The target is a DNA/RNA-binding protein Alba-like domain-containing protein from Digenea, and the sequence used here may represent just one of its domains. The site spans a helical face and the strands beside it. The binder is a 63-residue minibinder.

Target sequence: MKTKDAKPGRVWEISELLAEEDHLSQQVKEYFSPTGFHHIFISAKSSMIAQTLYIGRRLDRLLHRYHSMSQTGLAKNPGELWLHGIGPRAIERCVDLALHLENRLYPGHISTSVRTSTCATIRQAIAAVEPGSVSITEQEQPKSAIHIQLRLIPTRG

Starting binder: MRRRYDEADKRSLLAIIRNSDFEDADIEVFEVFLSLGRRFERGDDDEVSREAERALDAARRAR

Modelled complex:
């Protein structure tokens, strides 16, 4: 049994639900922290080529910044990115991306390390109760996640 | 996924399995590693699959 029983629903006016969209979005964001330039969420539904190019642009930006700082004698390290995949297909995609980046696109420039976690996702079931009103039932659905660190290795270039 | 894996990919995947801090290792993750090993290893070469299976068995016992 991977899915918990549904919780009793709240009754919302549809106009109230639309006004609360940011609240629901915020719950999702808090659940899938971290965020930012250094953190990339990988969907298995997206093109691997597009994801590779996206990740590559960020890696190139870090390397460019590092080389500029090296010329002034201030460079410490080029930095890192994190790839996050939730569910088995995204996990596989993250591994495939990391291997491709490390061994084909940036040979000698990337060191990888891996962490895992269990993320609860929230499924919402919507049912009509009365004209203009809906009931929303929330159900937790735990999913495995992978977190791959792509750490850039300092080199002359 | 149609990309062919080579020896460098194998070494990287083994390093991931062996050296990662899997504080909350999940059965699904090791199942993915096992699936990857089975897809690109042939003949007598099953090193990734054996390491992933070992990790998977350990994770199942801990649950």
């Amino acid at each position: 049994m991977k899915t918990k029983d549904a919780k009793p629903g709240r009754v919302w006016e549809i106009s109230e639900l639309l006004a609360e969209e940011d609240h629901l979005s915020q719950q999702v964001k808090e659940y899938f922290s971290p965020t930012g330039f250094h953190h990339i969420f990988i969907s298995a539904k997206s093109s691997m080529i597009a994801q590779t190019l996206y990740i590559g642009r960020r890696l190139d930006r870090l390397l460019h910044r590092y080389h500029s700082m090296s010329q002034t004698g201030l460079a410490k390290n080029p930095g890192e990115l994190w790839l996050h995949g939730i569910g088995p297909r995204a996990i596989e995609r993250c591994v495939d991306l990391a291997l491709h980046l490390e061994n084909r696109l940036y040979p000698g420039h990337i060191s990888t390390s891996v962490r895992t976690s269990t993320c609860a996702t929230i499924r919402q079931a919507i049912a009509a109760v009365e004209p203009g009103s809906v009931s929303i039932t929330e159900q937790e659905q735990p999913k495995s996640a992978i977190h791959i660190q792509l750490r850039l290795i300092p080199t002359r270039g | 996924m149609r990309r062919r894996y080579d020896e460098a990919d194998k070494r990287s995947l083994l390093a991931i399995i062996r050296n990662s801090d899997f504080e909350d290792a999940d059965i699904e993750v090791f199942e993915v590693f096992l699936s990857l090993g089975r897809r690109f290893e042939r003949g007598d070469d099953d090193e990734v699959s054996r390491e992933a299976e070992r990790a998977l068995d350990a994770a199942r016992r801990a649950r």

The target's helical face offers acidic Glu92 and Asp96, nonpolar Val95 and Leu99, and polar Asn103 and Arg104, while its strands contribute Val114, Thr116 and Ser144. The binder meets them with an N-terminal loop, two helices and the loop between those helices. All structures and outcomes here are computed, and none has been confirmed by experiment.

## Variant 1

A8T/V32F is a large predicted setback relative to the starting design. In the binder's first helix, Ala8 rests against target Asn103 and hydrogen-bonds to it through the backbone. In the second, Val32 fits against target Pro88, Ile91 and Glu92. Both swaps add bulk at close contacts, so crowding is plausible, but the variant cannot be placed reliably on the target.

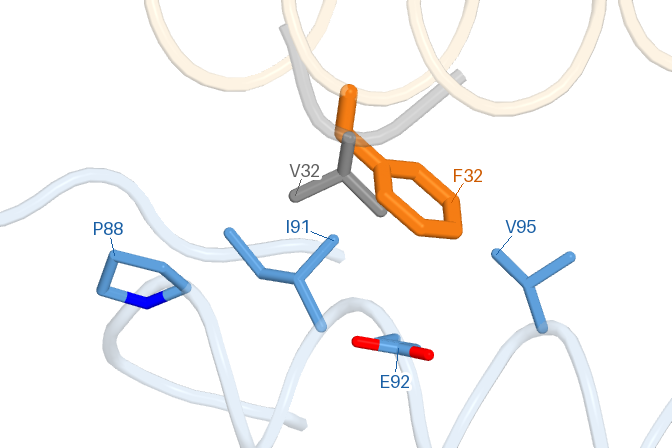
V32F beside target Pro88, Ile91, Glu92 and Val95, with the old side chain gray, the new one orange and target residues blue. Each close-up shows one of several predicted models, with close polar atoms joined by dashes; a bond that most other predictions lack is treated as absent in the text.

## Variant 2

D9Y/E28S/V29I yields a much looser binder in the prediction. Binder Asp9 hydrogen-bonds to target Asn103, Glu28 to target Ser144, and Val29 lies against target Thr116. Tyrosine is far bulkier than aspartate, and serine lacks the reach of glutamate. Either could disturb those bonds, though no dependable complex emerges to show it.

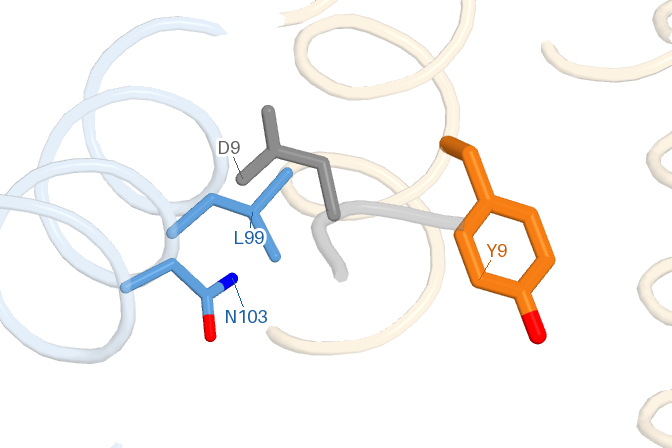
D9Y laid onto the earlier design's pose, near target Leu99 and Asn103.

## Variant 3

Against the running best, still the starting design, the computed binding of M1K/R3M/F22W/R39N is far worse. Binder Arg3 and Arg39 form salt bridges with target Asp96 and Glu92, respectively, which neutral replacements cannot keep. Tryptophan also enlarges the binder side chain lying on target Val114 and Thr116, while binder Met1 has no lasting contact to lose. The variant's placement is uncertain, so lost charge pairing is only a likely contributor.

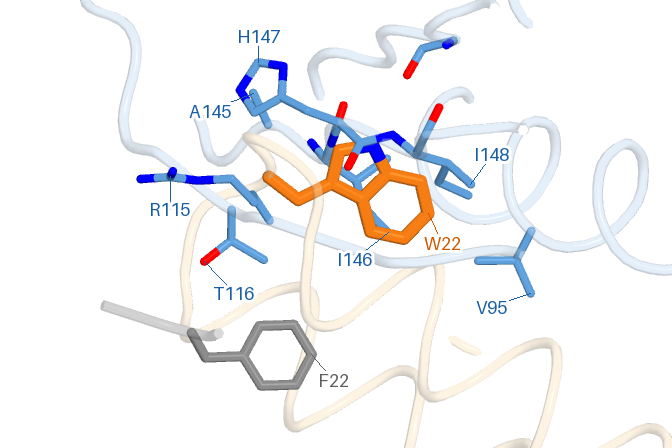
F22W laid onto the earlier design's pose, with target residues including Val95, Arg115, Thr116 and Ile146.

## Variant 4

M1Y/R4E/D21S/F22V appears to help predicted binding and becomes the running best. The binder's new Tyr1 grazes target Met48. Glu4, like the arginine before it, only brushes target Arg104, but the charges are now opposite, which may help.

At the end of the binder's first helix, Ser21 and Val22 make no lasting contact, giving up the hold of Phe22 on target Val114 and Thr116. Binder Tyr5 also loses target Asp96, and Ser20 loses target Val114. These mostly subtractive changes do not explain the gain well.

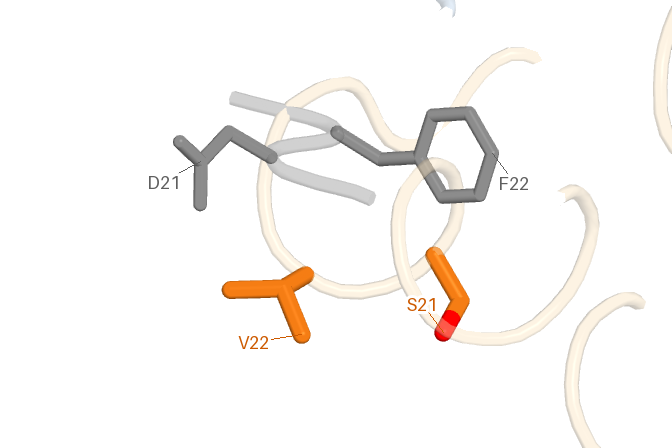
F22V and D21S, with the old binder laid onto the new pose and no target residue close enough to draw.

## Variant 5

With Y1M/D9E/I16K/E28P, modelled binding worsens sharply and no credible arrangement is found. Besides reverting binder position 1, the swaps lengthen the side chain bonded to target Asn103 and put a charge where binder Ile16 covers nonpolar target Val114. Proline cannot reproduce the side-chain hydrogen bonding of binder Glu28 to target Ser144, and it may distort the second helix.

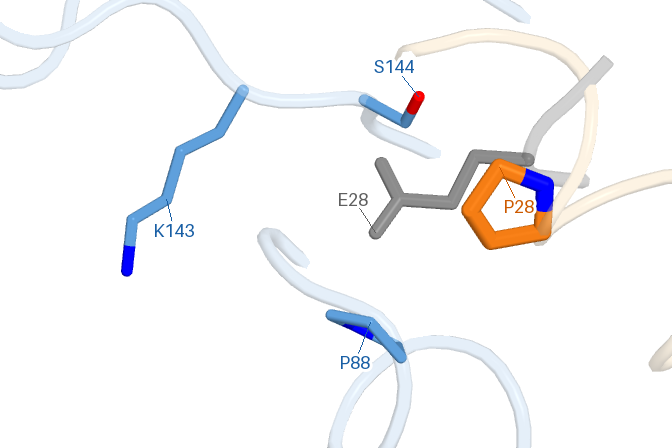
E28P beside target Pro88, Lys143 and Ser144.

## Variant 6

A8E/R39F amounts to a major predicted setback, with no trustworthy pose. In the running best, binder Arg39 bridges to both target Glu92 and Asp96, an acidic patch that phenylalanine cannot complement. Glutamate also places a long, charged group where binder Ala8 sits against target Asn103. Either swap could be responsible.

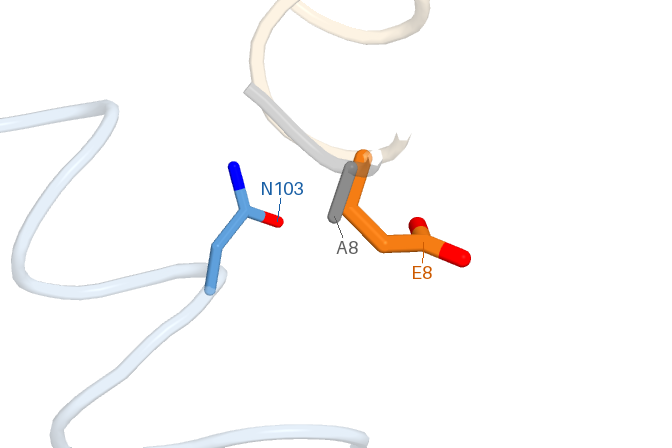
A8E next to target Asn103.

## Variant 7

N19Q/D24Q/V32A gives a binder predicted to hold the target more tightly, and it is carried forward. Binder Asn19 had no steady partner, whereas the longer Gln19 reaches target Val114, resting against it and hydrogen-bonding to its backbone. In the binder's connecting loop, Gln24 drops the faint contact of Asp24 with target Arg115 and Thr116.

Binder Ala32 gives up target Pro88 but keeps Ile91 and Glu92. Elsewhere, binder Tyr5 regains its bond to target Asp96, Asp9 meets target Leu99, and Ala25 meets target Thr116. The new backbone bond and a closer seating could both contribute, but neither is tested alone.

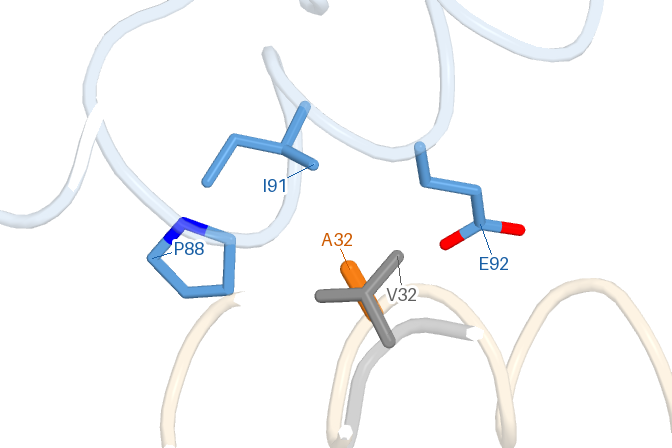
V32A beside target Pro88, Ile91 and Glu92.

## Variant 8

Compared with the running best, Q19L/E23D/D26S/A32N is predicted to bind far worse. Leucine cannot make the bond from binder Gln19 to the target backbone. Aspartate shortens binder Glu23, which pairs with target Arg115 and bonds to the backbone of target Thr116. Serine replaces binder Asp26, a partner of target Thr118 and Ser144, and asparagine adds a polar group beside target Ile91. Without a reliable complex, these effects cannot be separated.

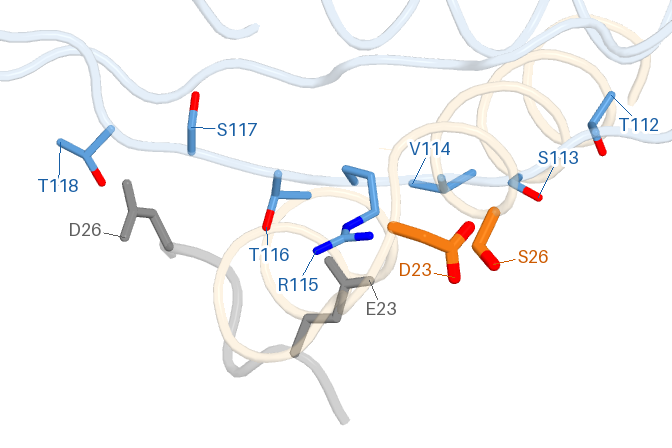
D26S and E23D laid onto the earlier design's pose, along target residues Thr112 to Thr118.

## Variant 9

Y1F/E4N/A8I/R39N seems to hurt modelled binding badly, leaving the binding mode unresolved. Binder Tyr1 has no steady contact in the running best, and Glu4 bonds to target Arg104 through its backbone, which asparagine could in principle retain. The likelier liabilities are familiar: added bulk against target Asn103, and no positive charge at binder position 39 for target Glu92 and Asp96.

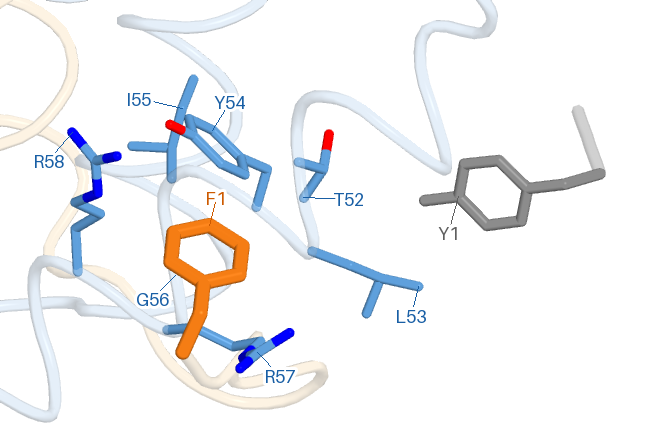
Y1F laid onto the earlier design's pose, near target residues Thr52 to Arg58.

## Variant 10

Predicted binding falls steeply with R3Q/D26E/V29L/A32Y, and the binder finds no convincing position. Glutamine removes the charge with which binder Arg3, lying along target His100, engages target Asp96. The other swaps all enlarge side chains already in contact: binder Asp26 at target Thr118 and Ser144, Val29 at target Thr116, and Ala32 at target Ile91 and Glu92. There may be too little room for them.

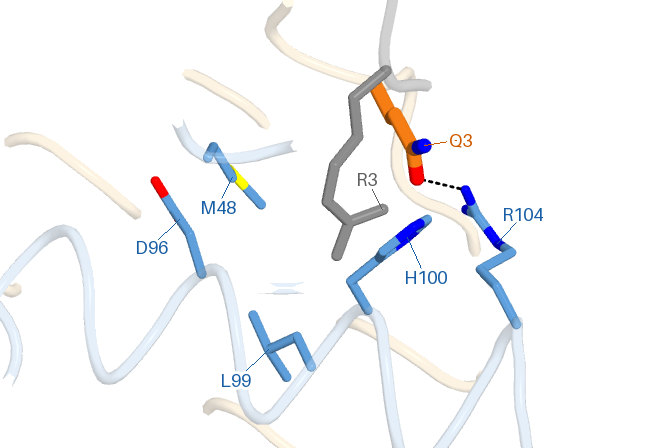
R3Q among target Met48, Asp96, Leu99, His100 and Arg104.

## Variant 11

Y1H/D9M/Q19H/V29H is a severe setback in the calculation. Methionine could still touch target Leu99 but is a poor substitute for the hydrogen bond from binder Asp9 to target Asn103. Histidine rings replace binder Gln19 at target Val114, compact Val29 at target Thr116, and the unengaged Tyr1. The pose is too uncertain to show which change matters.

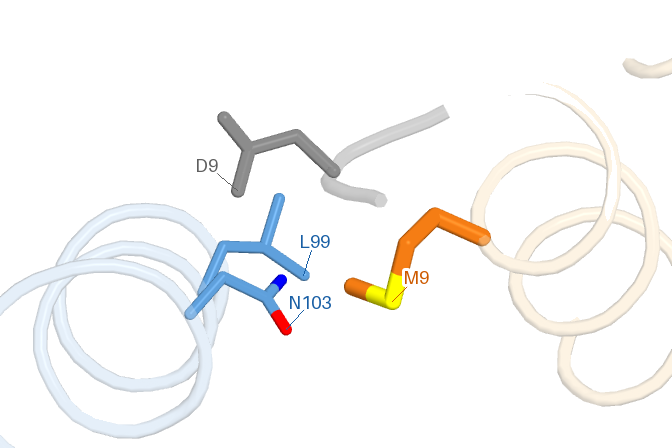
D9M laid onto the earlier design's pose, near target Leu99 and Asn103.

## Variant 12

E23R/D26S yields a tighter predicted binder and takes over as the running best. The result is counterintuitive, because a salt bridge with target Arg115 gives way to neighboring like charges. Binder Arg23 nevertheless lies against that residue and bonds to the backbone of target Val114, where Glu23 bonded to that of Thr116. Binder Ser26 keeps a hydrogen bond to target Ser144 but loses Thr118.

Farther away, binder Glu4 and Asp9 gain salt bridges with target Arg104, and Phe40 meets target Asp96. Binder Tyr5, Asp9 and Ala32 lose contacts with target Asp96, Leu99 and Glu92, respectively. The benefit may therefore come from adjustment across the interface. D26S also appears in variant 8, so it is evidently tolerable in the right company.

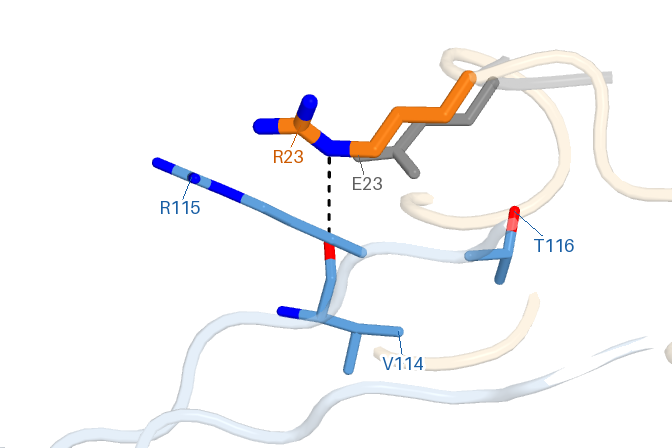
E23R beside target Val114, Arg115 and Thr116.

## Variant 13

Set against the new running best, Y1W/R3M/S20F/A32Y fares far worse in computed binding, with no well-defined complex. Large rings replace binder Tyr1, now resting on target Met48, Ser20, which skims target Val114 and Thr116, and Ala32, which lies against target Ile91. Methionine also removes the salt bridge from binder Arg3 to target Asp96. Crowding and charge loss are both plausible causes.

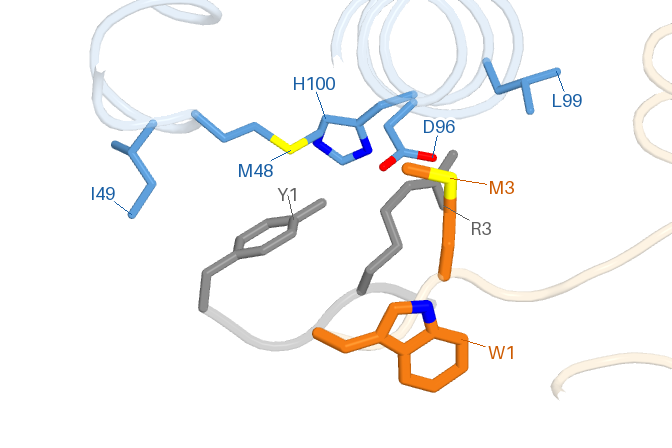
R3M and Y1W near target Met48, Ile49, Asp96, Leu99 and His100.

## Variant 14

S20T/Q24T/A25V looks neutral for predicted binding and is not kept. Neither new binder threonine holds a steady contact, and Val25 lies against target Thr116 as alanine did. Binder Tyr5 recovers target Asp96, and Glu4 trades its salt bridge with target Arg104 for a backbone bond. Binder Ser12 and Gln19 lose their bonds to target Glu102 and Val114. The gains and losses may roughly cancel.

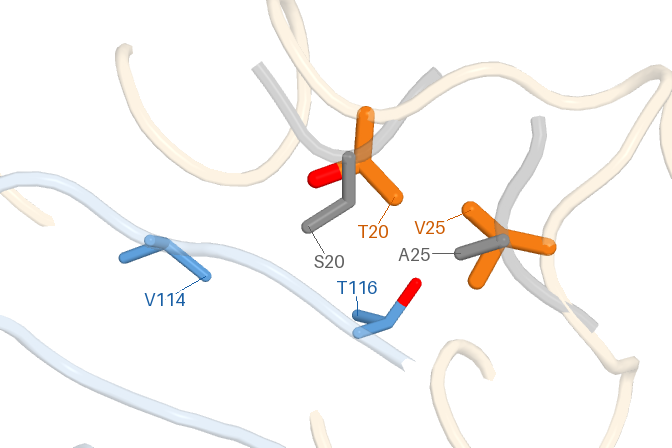
A25V and S20T near target Val114 and Thr116.

## Variant 15

Modelled binding worsens greatly with Y1M/Y5M, and the binder shifts on the target. Binder Met1 fails to keep the contact of Tyr1 with target Met48, while Met5, like Tyr5, only brushes target Arg104. The tyrosines may help organize the N-terminal loop, but these modest contacts hardly explain so large a drop.

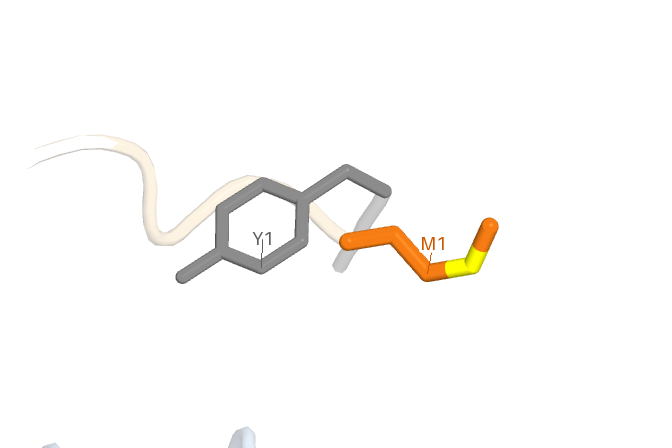
Y1M, with the old binder laid onto the new pose and no target residue near enough to draw.

## Variant 16

Q24T/S35R is a predicted setback, although a less severe one. Binder Thr24 gains a hydrogen bond and close contact with target Thr116, and Arg35 turns the hydrogen bond of Ser35 with target Glu92 into a salt bridge. These apparent gains do not account for the outcome. Q24T is part of neutral variant 14, so suspicion leans toward Arg35, which may compete with binder Arg39 for the same carboxylate.

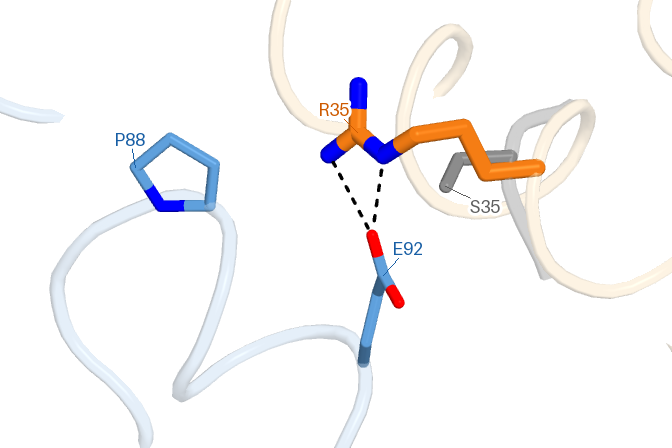
S35R beside target Pro88 and Glu92.

## Variant 17

Y5H/A25V/R39K/F40Y produces a far looser binder in the model. Binder His5 settles against target Arg104, and Tyr40 bonds to target Asp96 and touches Leu99, while Val25 lacks the contact of Ala25 with target Thr116. Binder Lys39 pairs with target Asp96 instead of Glu92.

Meanwhile, binder Arg3 loses its salt bridge to target Asp96, and Glu4 and Asp6 lose theirs to target Arg104. The new local contacts seem a poor exchange for the N-terminal loop's charge network.

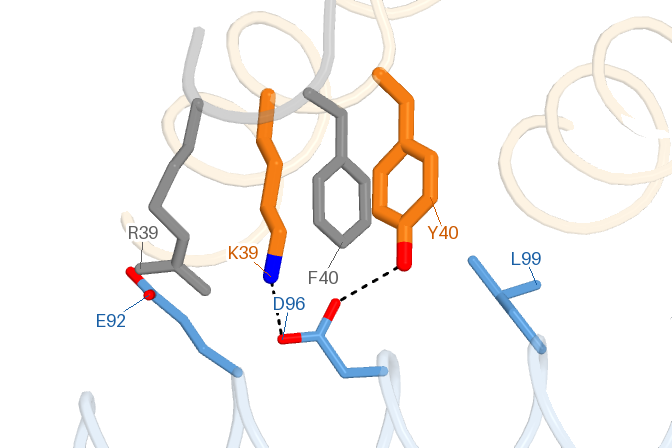
F40Y and R39K near target Glu92, Asp96 and Leu99.

## The final design

The best design is variant 12, which combines M1Y/R4E/D21S/F22V, N19Q/D24Q/V32A and E23R/D26S. It is predicted to bind far better than the starting design, and its interface is modelled with confidence.

Final binder: YRREYDEADKRSLLAIIRQSSVRQASIEVFEAFLSLGRRFERGDDDEVSREAERALDAARRAR

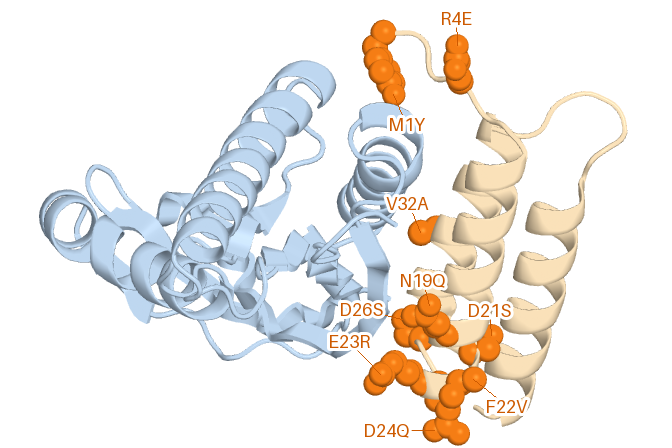
The whole final complex, with the target pale blue, the binder pale orange and side chains that differ from the start as orange spheres.

## What the target wants

Because the swaps come in groups, preferences at single positions remain inferences. On the helical face, the predictions favor complementary charge: binder Arg3 and Arg39 for target Asp96 and Glu92, and binder Glu4, Asp6 and Asp9 for target Arg104. Every variant that replaces Arg3, Asp9 or Arg39 fares far worse. Binder Asp9 and Ser12 also hydrogen-bond to target Asn103.

Along the strands, the favored design uses long polar side chains, binder Gln19 and Arg23, to reach the backbone of target Val114, with binder Ser26 and Glu28 bonding to target Ser144. Nonpolar contacts complete the interface: binder Leu13 on target Leu99, Ile16 on target Val114, and Phe33 and Leu36 on target Val95. Tyrosine is worth keeping at binder position 1, near target Met48.

The predictions favor compact residues at binder Ala8, Val29 and Ala32, facing target Asn103, Thr116 and Ile91. They argue against adding bulk there, removing the established arginines, or pursuing an extra salt bridge or hydrogen bond without regard to the surrounding network.